Mutating a minibinder against a streptococcal DUF1934 protein

The target was a DUF1934 domain-containing protein from Streptococcus.

Target sequence: MKLQLTNHIRFGDETEIIQEIHDCEWREKGGYQYLIYQNTDKEKVVIKYNETELTMSRFSNPQSIMKFFAGKKVLIALPTPMGVQQFLTDTSHYHLDCSCQKLDLHYHLLQAQTEMLFASYHLELSWD

Starting binder, an 86-residue minibinder: MNERLLRILVREIAEEFGMSEEVEEELFELARRRDLRRIKALLEEHSGGDEEKVDFYFIAVLLPLYIPPSMGYSSNPSSWSEFRKQ

Folding the sequences together gives this model.
Amino acid sequence: MKLQLTNHIRFGDETEIIQEIHDCEWREKGGYQYLIYQNTDKEKVVIKYNETELTMSRFSNPQSIMKFFAGKKVLIALPTPMGVQQFLTDTSHYHLDCSCQKLDLHYHLLQAQTEMLFASYHLELSWD
Amino acid sequence: MNERLLRILVREIAEEFGMSEEVEEELFELARRRDLRRIKALLEEHSGGDEEKVDFYFIAVLLPLYIPPSMGYSSNPSSWSEFRKQ
């Protein structure tokens, strides 16, 4: 099975498109679906999702977790070399199409304390 | 590392901080090398003492370096582990 991730990233007036393609495994457990792959650094990545939320977990050391909830701001804490940094993901669009095996989300990444915008993202997942 | 995203961000930072082209290029090279201590020092030197501005843009530089576009952190975990030990 192949997973394609396409992300449209906007900084200010500029947009960059990043595309990744990985061999992946699909599982279902406890009302969630999972896409499991290995990135180019051989780290396990788990995408856990349903109709309203998505969690991306990268099994690096330390582990990194990004979480999204449809129509909501979610506080996340990401370890960095300078310590744990807090962000908000603000998800304005979330659409899962199980029959087409696609998931689209649009989110802003905000500074947690001020809600100032770092960047805007349109993430598209497709697996087959 | 996506160098186009980094170049775009560094240009935006240079405009915000009033950096010359020479300082902008220094910032880009420091970011490519992930010399975080010197990146922060350079931002502080050009901030006019605005600590919140330094904090915001220092975190912004971390994005293209450590939070890949499709997911969490950098694709280079060995660099990350070594840096964290310091």

Every structure and every effect on binding described here was computed, not measured.

1. In the mutant with M to P at position 71, a loop position of the binder, predicted target binding was diminished. M71 had rested against target M56 and R58, whereas the proline variant could not be placed reliably on the target. Proline shortens the side chain and restricts the backbone, and either change may have unsettled the loop. The starting design remained the reference, the best design so far.

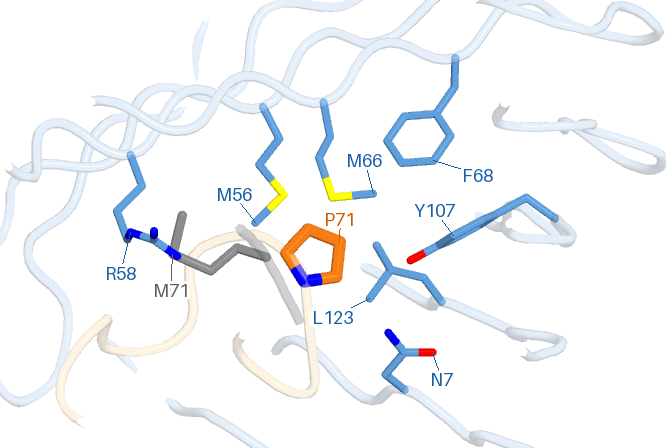
M to P at position 71 near target M56, R58 and M66, with the old side chain in gray, the new one in orange and target residues in blue. Only one of the repeated predictions is pictured each time, with dashes for its possible hydrogen bonds; the text counts only contacts that most of the models share.

2. The variant with E to H at position 12, in helix 1, was predicted to be a better binder than the reference. The glutamate had only grazed target G12, but the histidine lay against it, and binder I8 gained contact with target T15. Glycine leaves the backbone exposed, which plausibly suited a flat ring better than a charged carboxylate. This variant became the reference.

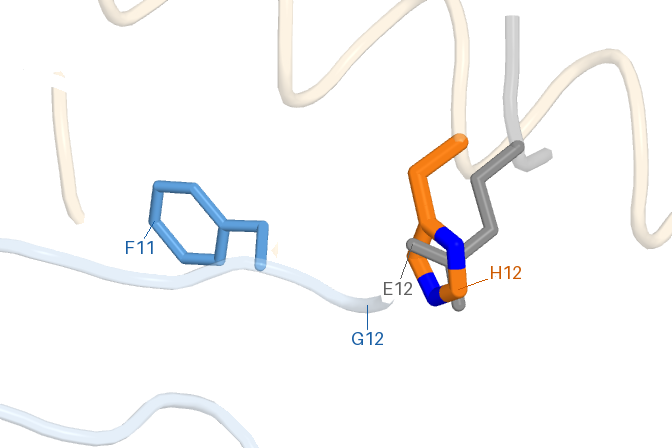
E to H at position 12, beside target F11 and G12.

3. Carrying L to W at position 5, also in helix 1, the binder was expected to attach less firmly. Leucine had met target I9, F11 and E16; tryptophan kept I9 and E16 but lost F11. Binder I8 also parted from target F11 and T15, and binder F56 from target Q111. The larger ring probably kept the helix from seating closely, and leucine was retained.

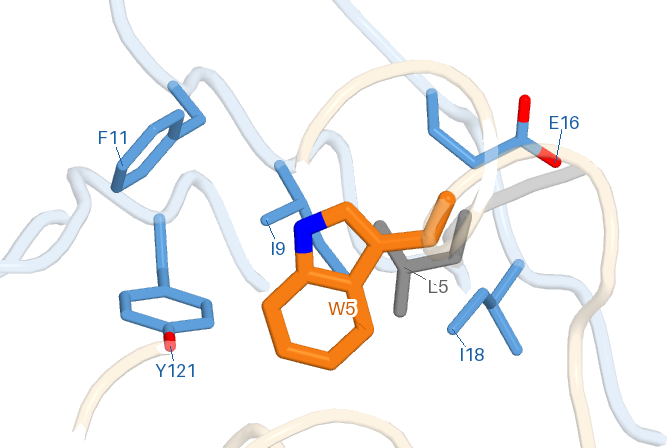
L to W at position 5, among target I9, F11 and E16.

4. With R to W at position 4, in helix 1, the computed affinity fell sharply. Arginine had lain along target E16 and formed a salt bridge with it. Tryptophan has no positive charge to offer that carboxylate, and the variant yielded no dependable model of the complex. The result suggested that the charge pair helped to anchor the helix, and R4 stayed.

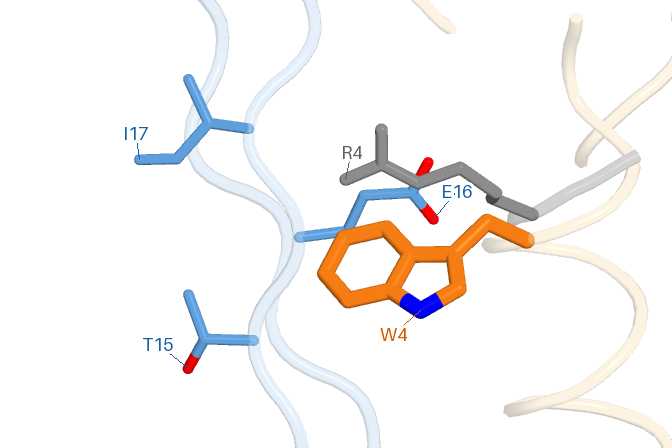
R to W at position 4, facing target T15, E16 and I17.

5. Following Q's substitution for P at position 69, in the loop after helix 4, the binder was predicted to bind about as tightly as the reference. Proline had touched target I9 and Y121 while its backbone hydrogen-bonded to target N7. Glutamine kept the backbone bond and the Y121 contact, lost I9, and added a hydrogen bond to Y121. The polar gain may have offset the nonpolar loss, and the reference was unchanged.

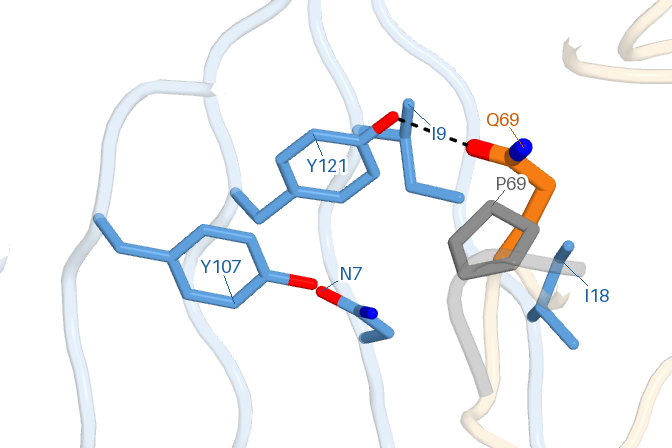
P to Q at position 69, near target N7, I9 and Y121.

6. In the mutant with L to Y at position 5, predicted binding was greatly diminished. Like tryptophan, tyrosine reached target I9 and E16 but missed F11. Binder I8 lost target T15, and binder I67 lost target F87. Both aromatic replacements thus pointed to a site shaped for a compact aliphatic side chain, although the contacts did not explain why tyrosine cost more. Leucine was kept.

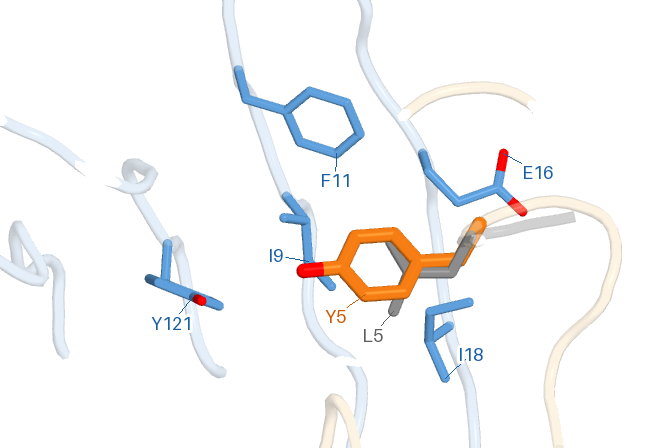
L to Y at position 5, among target I9, F11 and E16.

7. The variant with Y to R at position 66, in helix 4, was modelled as a far worse binder than the reference. Tyrosine had leaned on target P81, and with arginine no trustworthy binding arrangement emerged. Aromatic rings stack well against proline, and a flexible, charged side chain was probably a poor substitute on that nonpolar surface. The mutation was discarded.

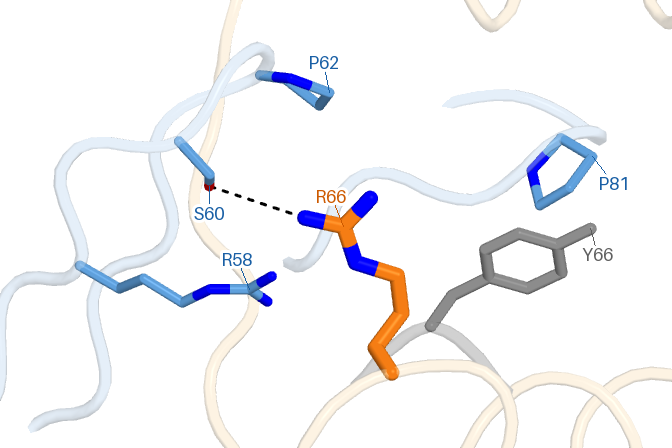
Y to R at position 66, near target R58, P62 and P81.

8. Carrying P to W at position 69, the binder was expected to attach with roughly equal firmness. Tryptophan exchanged target I9 and Y121 for target M56 and M66, while the backbone bond to target N7 persisted. Binder I8 lost target T15 and E16, and binder M71 lost M56. Three very different side chains had now fared alike here, perhaps because all preserved the backbone bond. Proline stayed in the reference.

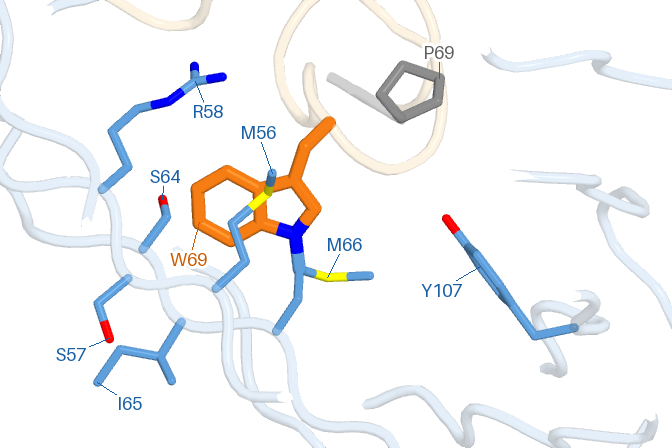
P to W at position 69, near target M56, R58 and M66.

9. With L to I at position 36, in helix 3, the computed affinity fell. Leucine had touched target M82, but isoleucine made no lasting contact with the target, and binder I8 lost target T15. The two residues are equally large, but isoleucine branches closer to the backbone and may have lacked the reach needed here. Leucine was retained.

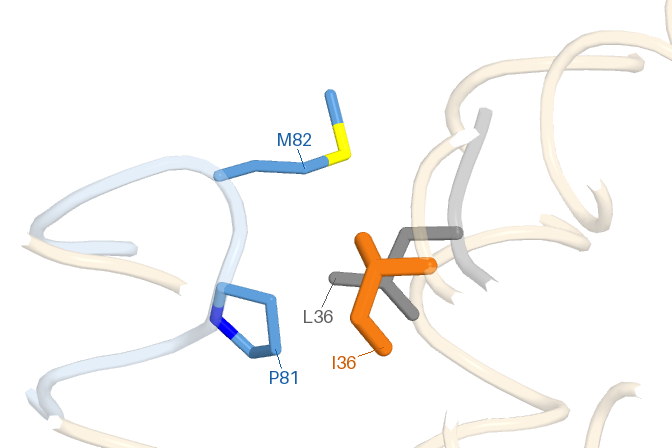
L to I at position 36, opposite target P81 and M82.

10. Following the mutation of R to I at position 4, the binder was predicted to bind much less tightly. Isoleucine could not reproduce the salt bridge to target E16, and the placement of the binder became uncertain. An aromatic and an aliphatic replacement had each been costly, strengthening the inference that E16 called for a positively charged partner. R4 was kept.

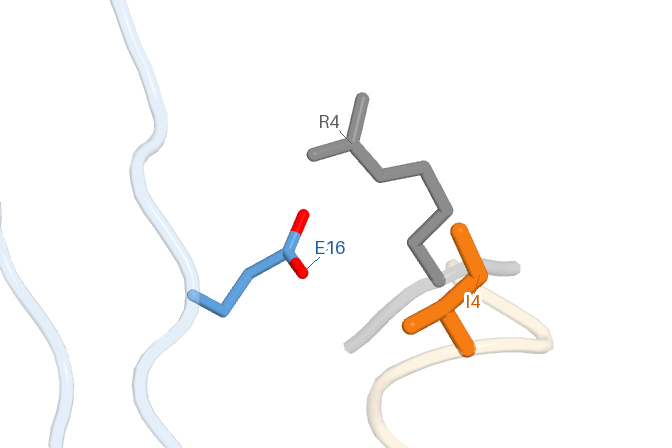
R to I at position 4, facing target E16.

11. In the mutant with Y to Q at position 73, in the loop after helix 4, predicted binding was greatly enhanced. Tyrosine had only skimmed target D41, E43 and R58. With glutamine, the backbone at this position formed a hydrogen bond to target E20. Because the bond came from the main chain, the benefit may have been indirect, with removal of a poorly engaged ring letting the loop settle. This variant, carrying H12 and Q73, became the reference.

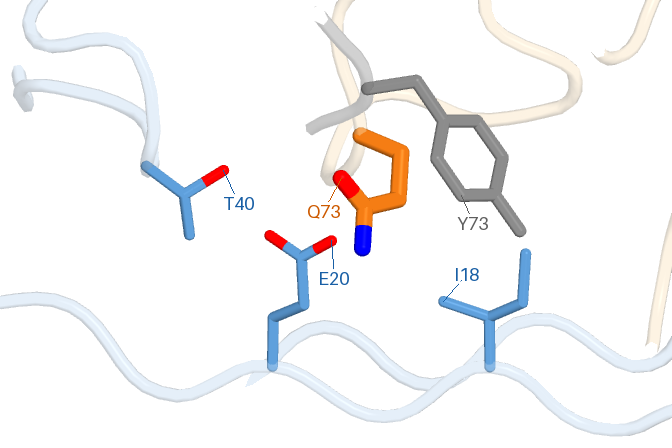
Y to Q at position 73, near target I18, E20 and T40.

12. The variant with S to N at position 75, further along the same loop, was predicted to be about as good a binder as the reference. Serine had made only marginal contact with target R58, and asparagine held no consistent contact. Exchanging one small polar residue for another at the rim of the interface apparently mattered little. The mutation was not carried forward.

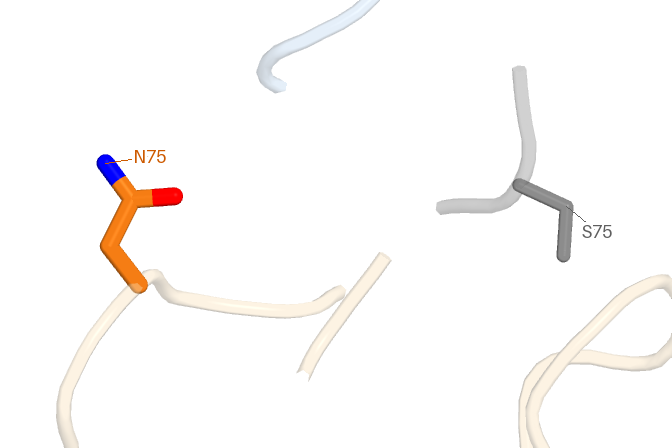
S to N at position 75, with the old binder laid onto the new pose and no target residue close enough to be drawn.

13. Carrying I to Y at position 67, just beyond helix 4, the binder was expected to attach far less firmly. Isoleucine had nestled against target L78, T80 and F87. Tyrosine kept L78, touched target P79 and hydrogen-bonded to its backbone, but gave up T80 and F87, while binder P68 lost target R58. The new bond apparently could not repay the loss of a close hydrophobic fit, and isoleucine stayed.

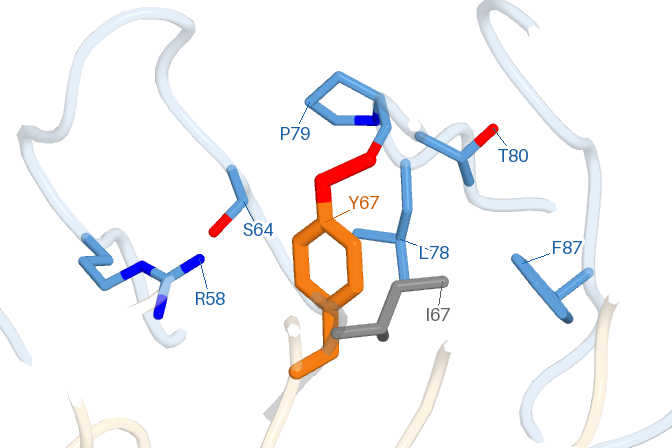
I to Y at position 67, among target L78, P79, T80 and F87.

14. With M to P at position 71, this time in the reference carrying H12 and Q73, the computed affinity fell steeply. Proline kept methionine's contact with target M56 and added target M66. Binder L62 reached target M82, binder P69 reached target I18, and binder S70 hydrogen-bonded to target N7. In helix 1, however, I8 lost target T15 and E16, and R11 lost target E14. A stiffened loop may have seated itself at the expense of that helix. Methionine was retained.

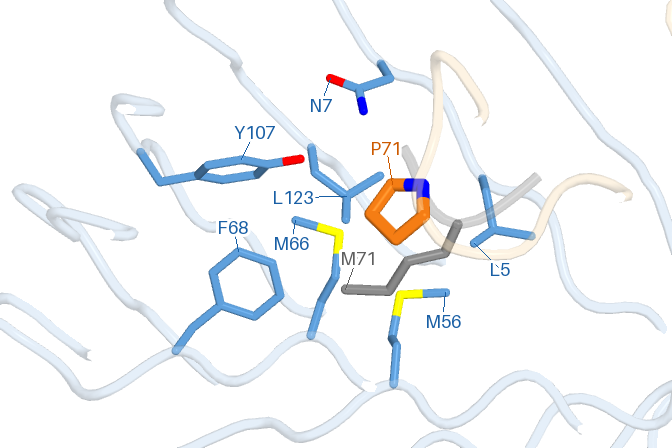
M to P at position 71, near target N7, M56 and M66.

15. Following the mutation of Y to A at position 66, the binder was predicted to bind less tightly. Alanine lost the ring's contact with target P81 and merely brushed target P79 and T80. The binder shifted, so that its L62 gained target M82 while its I67 and P69 lost target F87 and Y121, respectively. Together with the arginine variant, this suggested that the ring helped to position the binder. Y66 was kept.

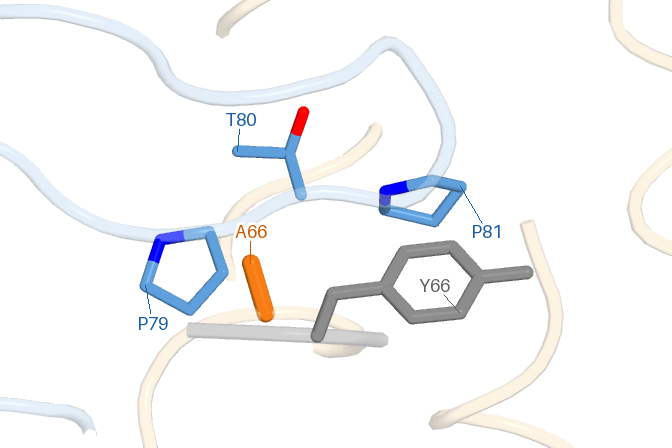
Y to A at position 66, beside target P79, T80 and P81.

16. In the mutant with F to E at position 58, in helix 4, predicted binding was diminished. Both side chains touched target M82, but a carboxylate was probably a poorer partner for methionine than an aromatic ring. Nearby contacts were rearranged: binder L62, L63 and P68 lost target T80, L109 and R58, respectively, while binder Y66 gained target T80 and binder P68 gained target M66. Phenylalanine stayed.

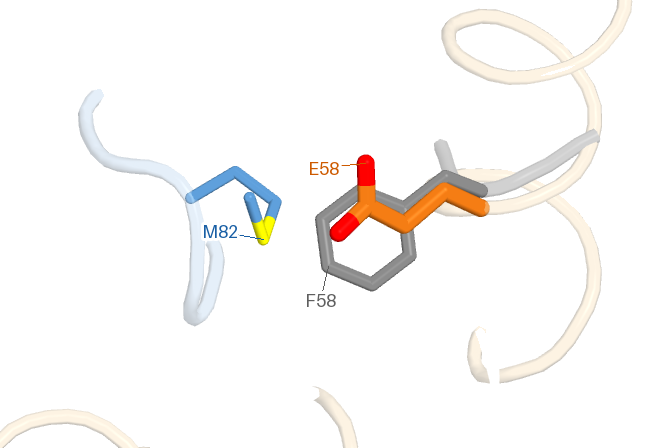
F to E at position 58, against target M82.

17. The variant with S to V at position 75 was modelled as a far worse binder than the reference. Valine lacked serine's faint contact with target R58, but so had the tolerated asparagine, so that loss did not explain the result. The binder moved on the target, its R11 leaving target E14 and its P69 leaving target Y121. A branched, nonpolar residue may have altered the loop's shape. Serine was retained.

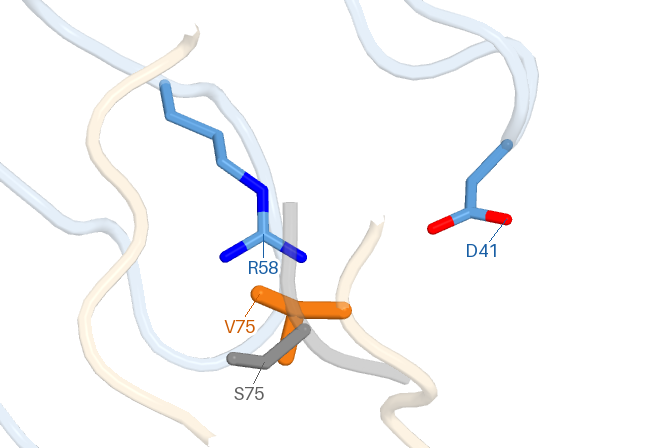
S to V at position 75, near target D41 and R58.

18. Carrying S to G at position 74, in the same loop, the binder was expected to attach about as firmly as the reference. Serine had lightly touched target N39, D41, E43 and R58; glycine did likewise and also grazed target T40. Binder M71 gained a backbone hydrogen bond to N39 and contact with target V45. The freer backbone may have permitted these contacts at some cost in order. The mutation was not adopted.

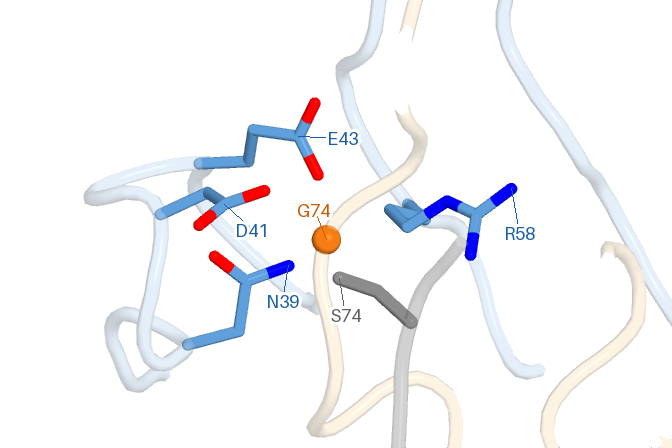
S to G at position 74, near target N39, D41, E43 and R58.

The best design overall was variant 11, which combined E to H at position 12 with Y to Q at position 73. Its interface was modelled with confidence, and it was predicted to bind far better than the starting design.

Final binder: MNERLLRILVRHIAEEFGMSEEVEEELFELARRRDLRRIKALLEEHSGGDEEKVDFYFIAVLLPLYIPPSMGQSSNPSSWSEFRKQ

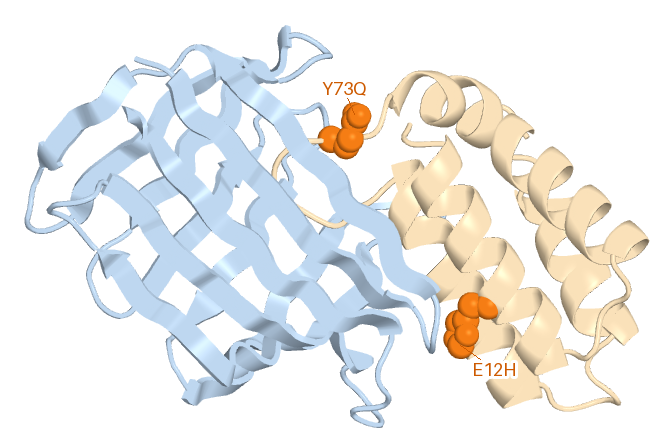
The whole final complex, with the target in pale blue, the binder in pale orange and the side chains that differ from the start as orange spheres.

Along the target strands from I9 to E16, the predictions favored a positive charge at binder position 4 to pair with E16, leucine at 5 against I9 and F11, and histidine rather than glutamate at 12 against G12. Around target L78 to F87, they favored nonpolar side chains of well-matched shape: leucine at binder position 36, aromatic rings at 58 and 66, and isoleucine at 67. Binder F56, I59, A60 and L63 also covered target F118, and W80 lay against target P79 to P81, although none of these binder positions was varied.

In the binder's loop, the predictions favored methionine over proline at 71, glutamine at 73 with its backbone bonded to target E20, and a small polar residue at 75, while positions 69 and 74 tolerated the changes tried. They argued against removing the charge at 4, placing large rings at 5 or 67, putting charges at 58 or 66, trimming 66 to alanine, and introducing isoleucine at 36 or valine at 75.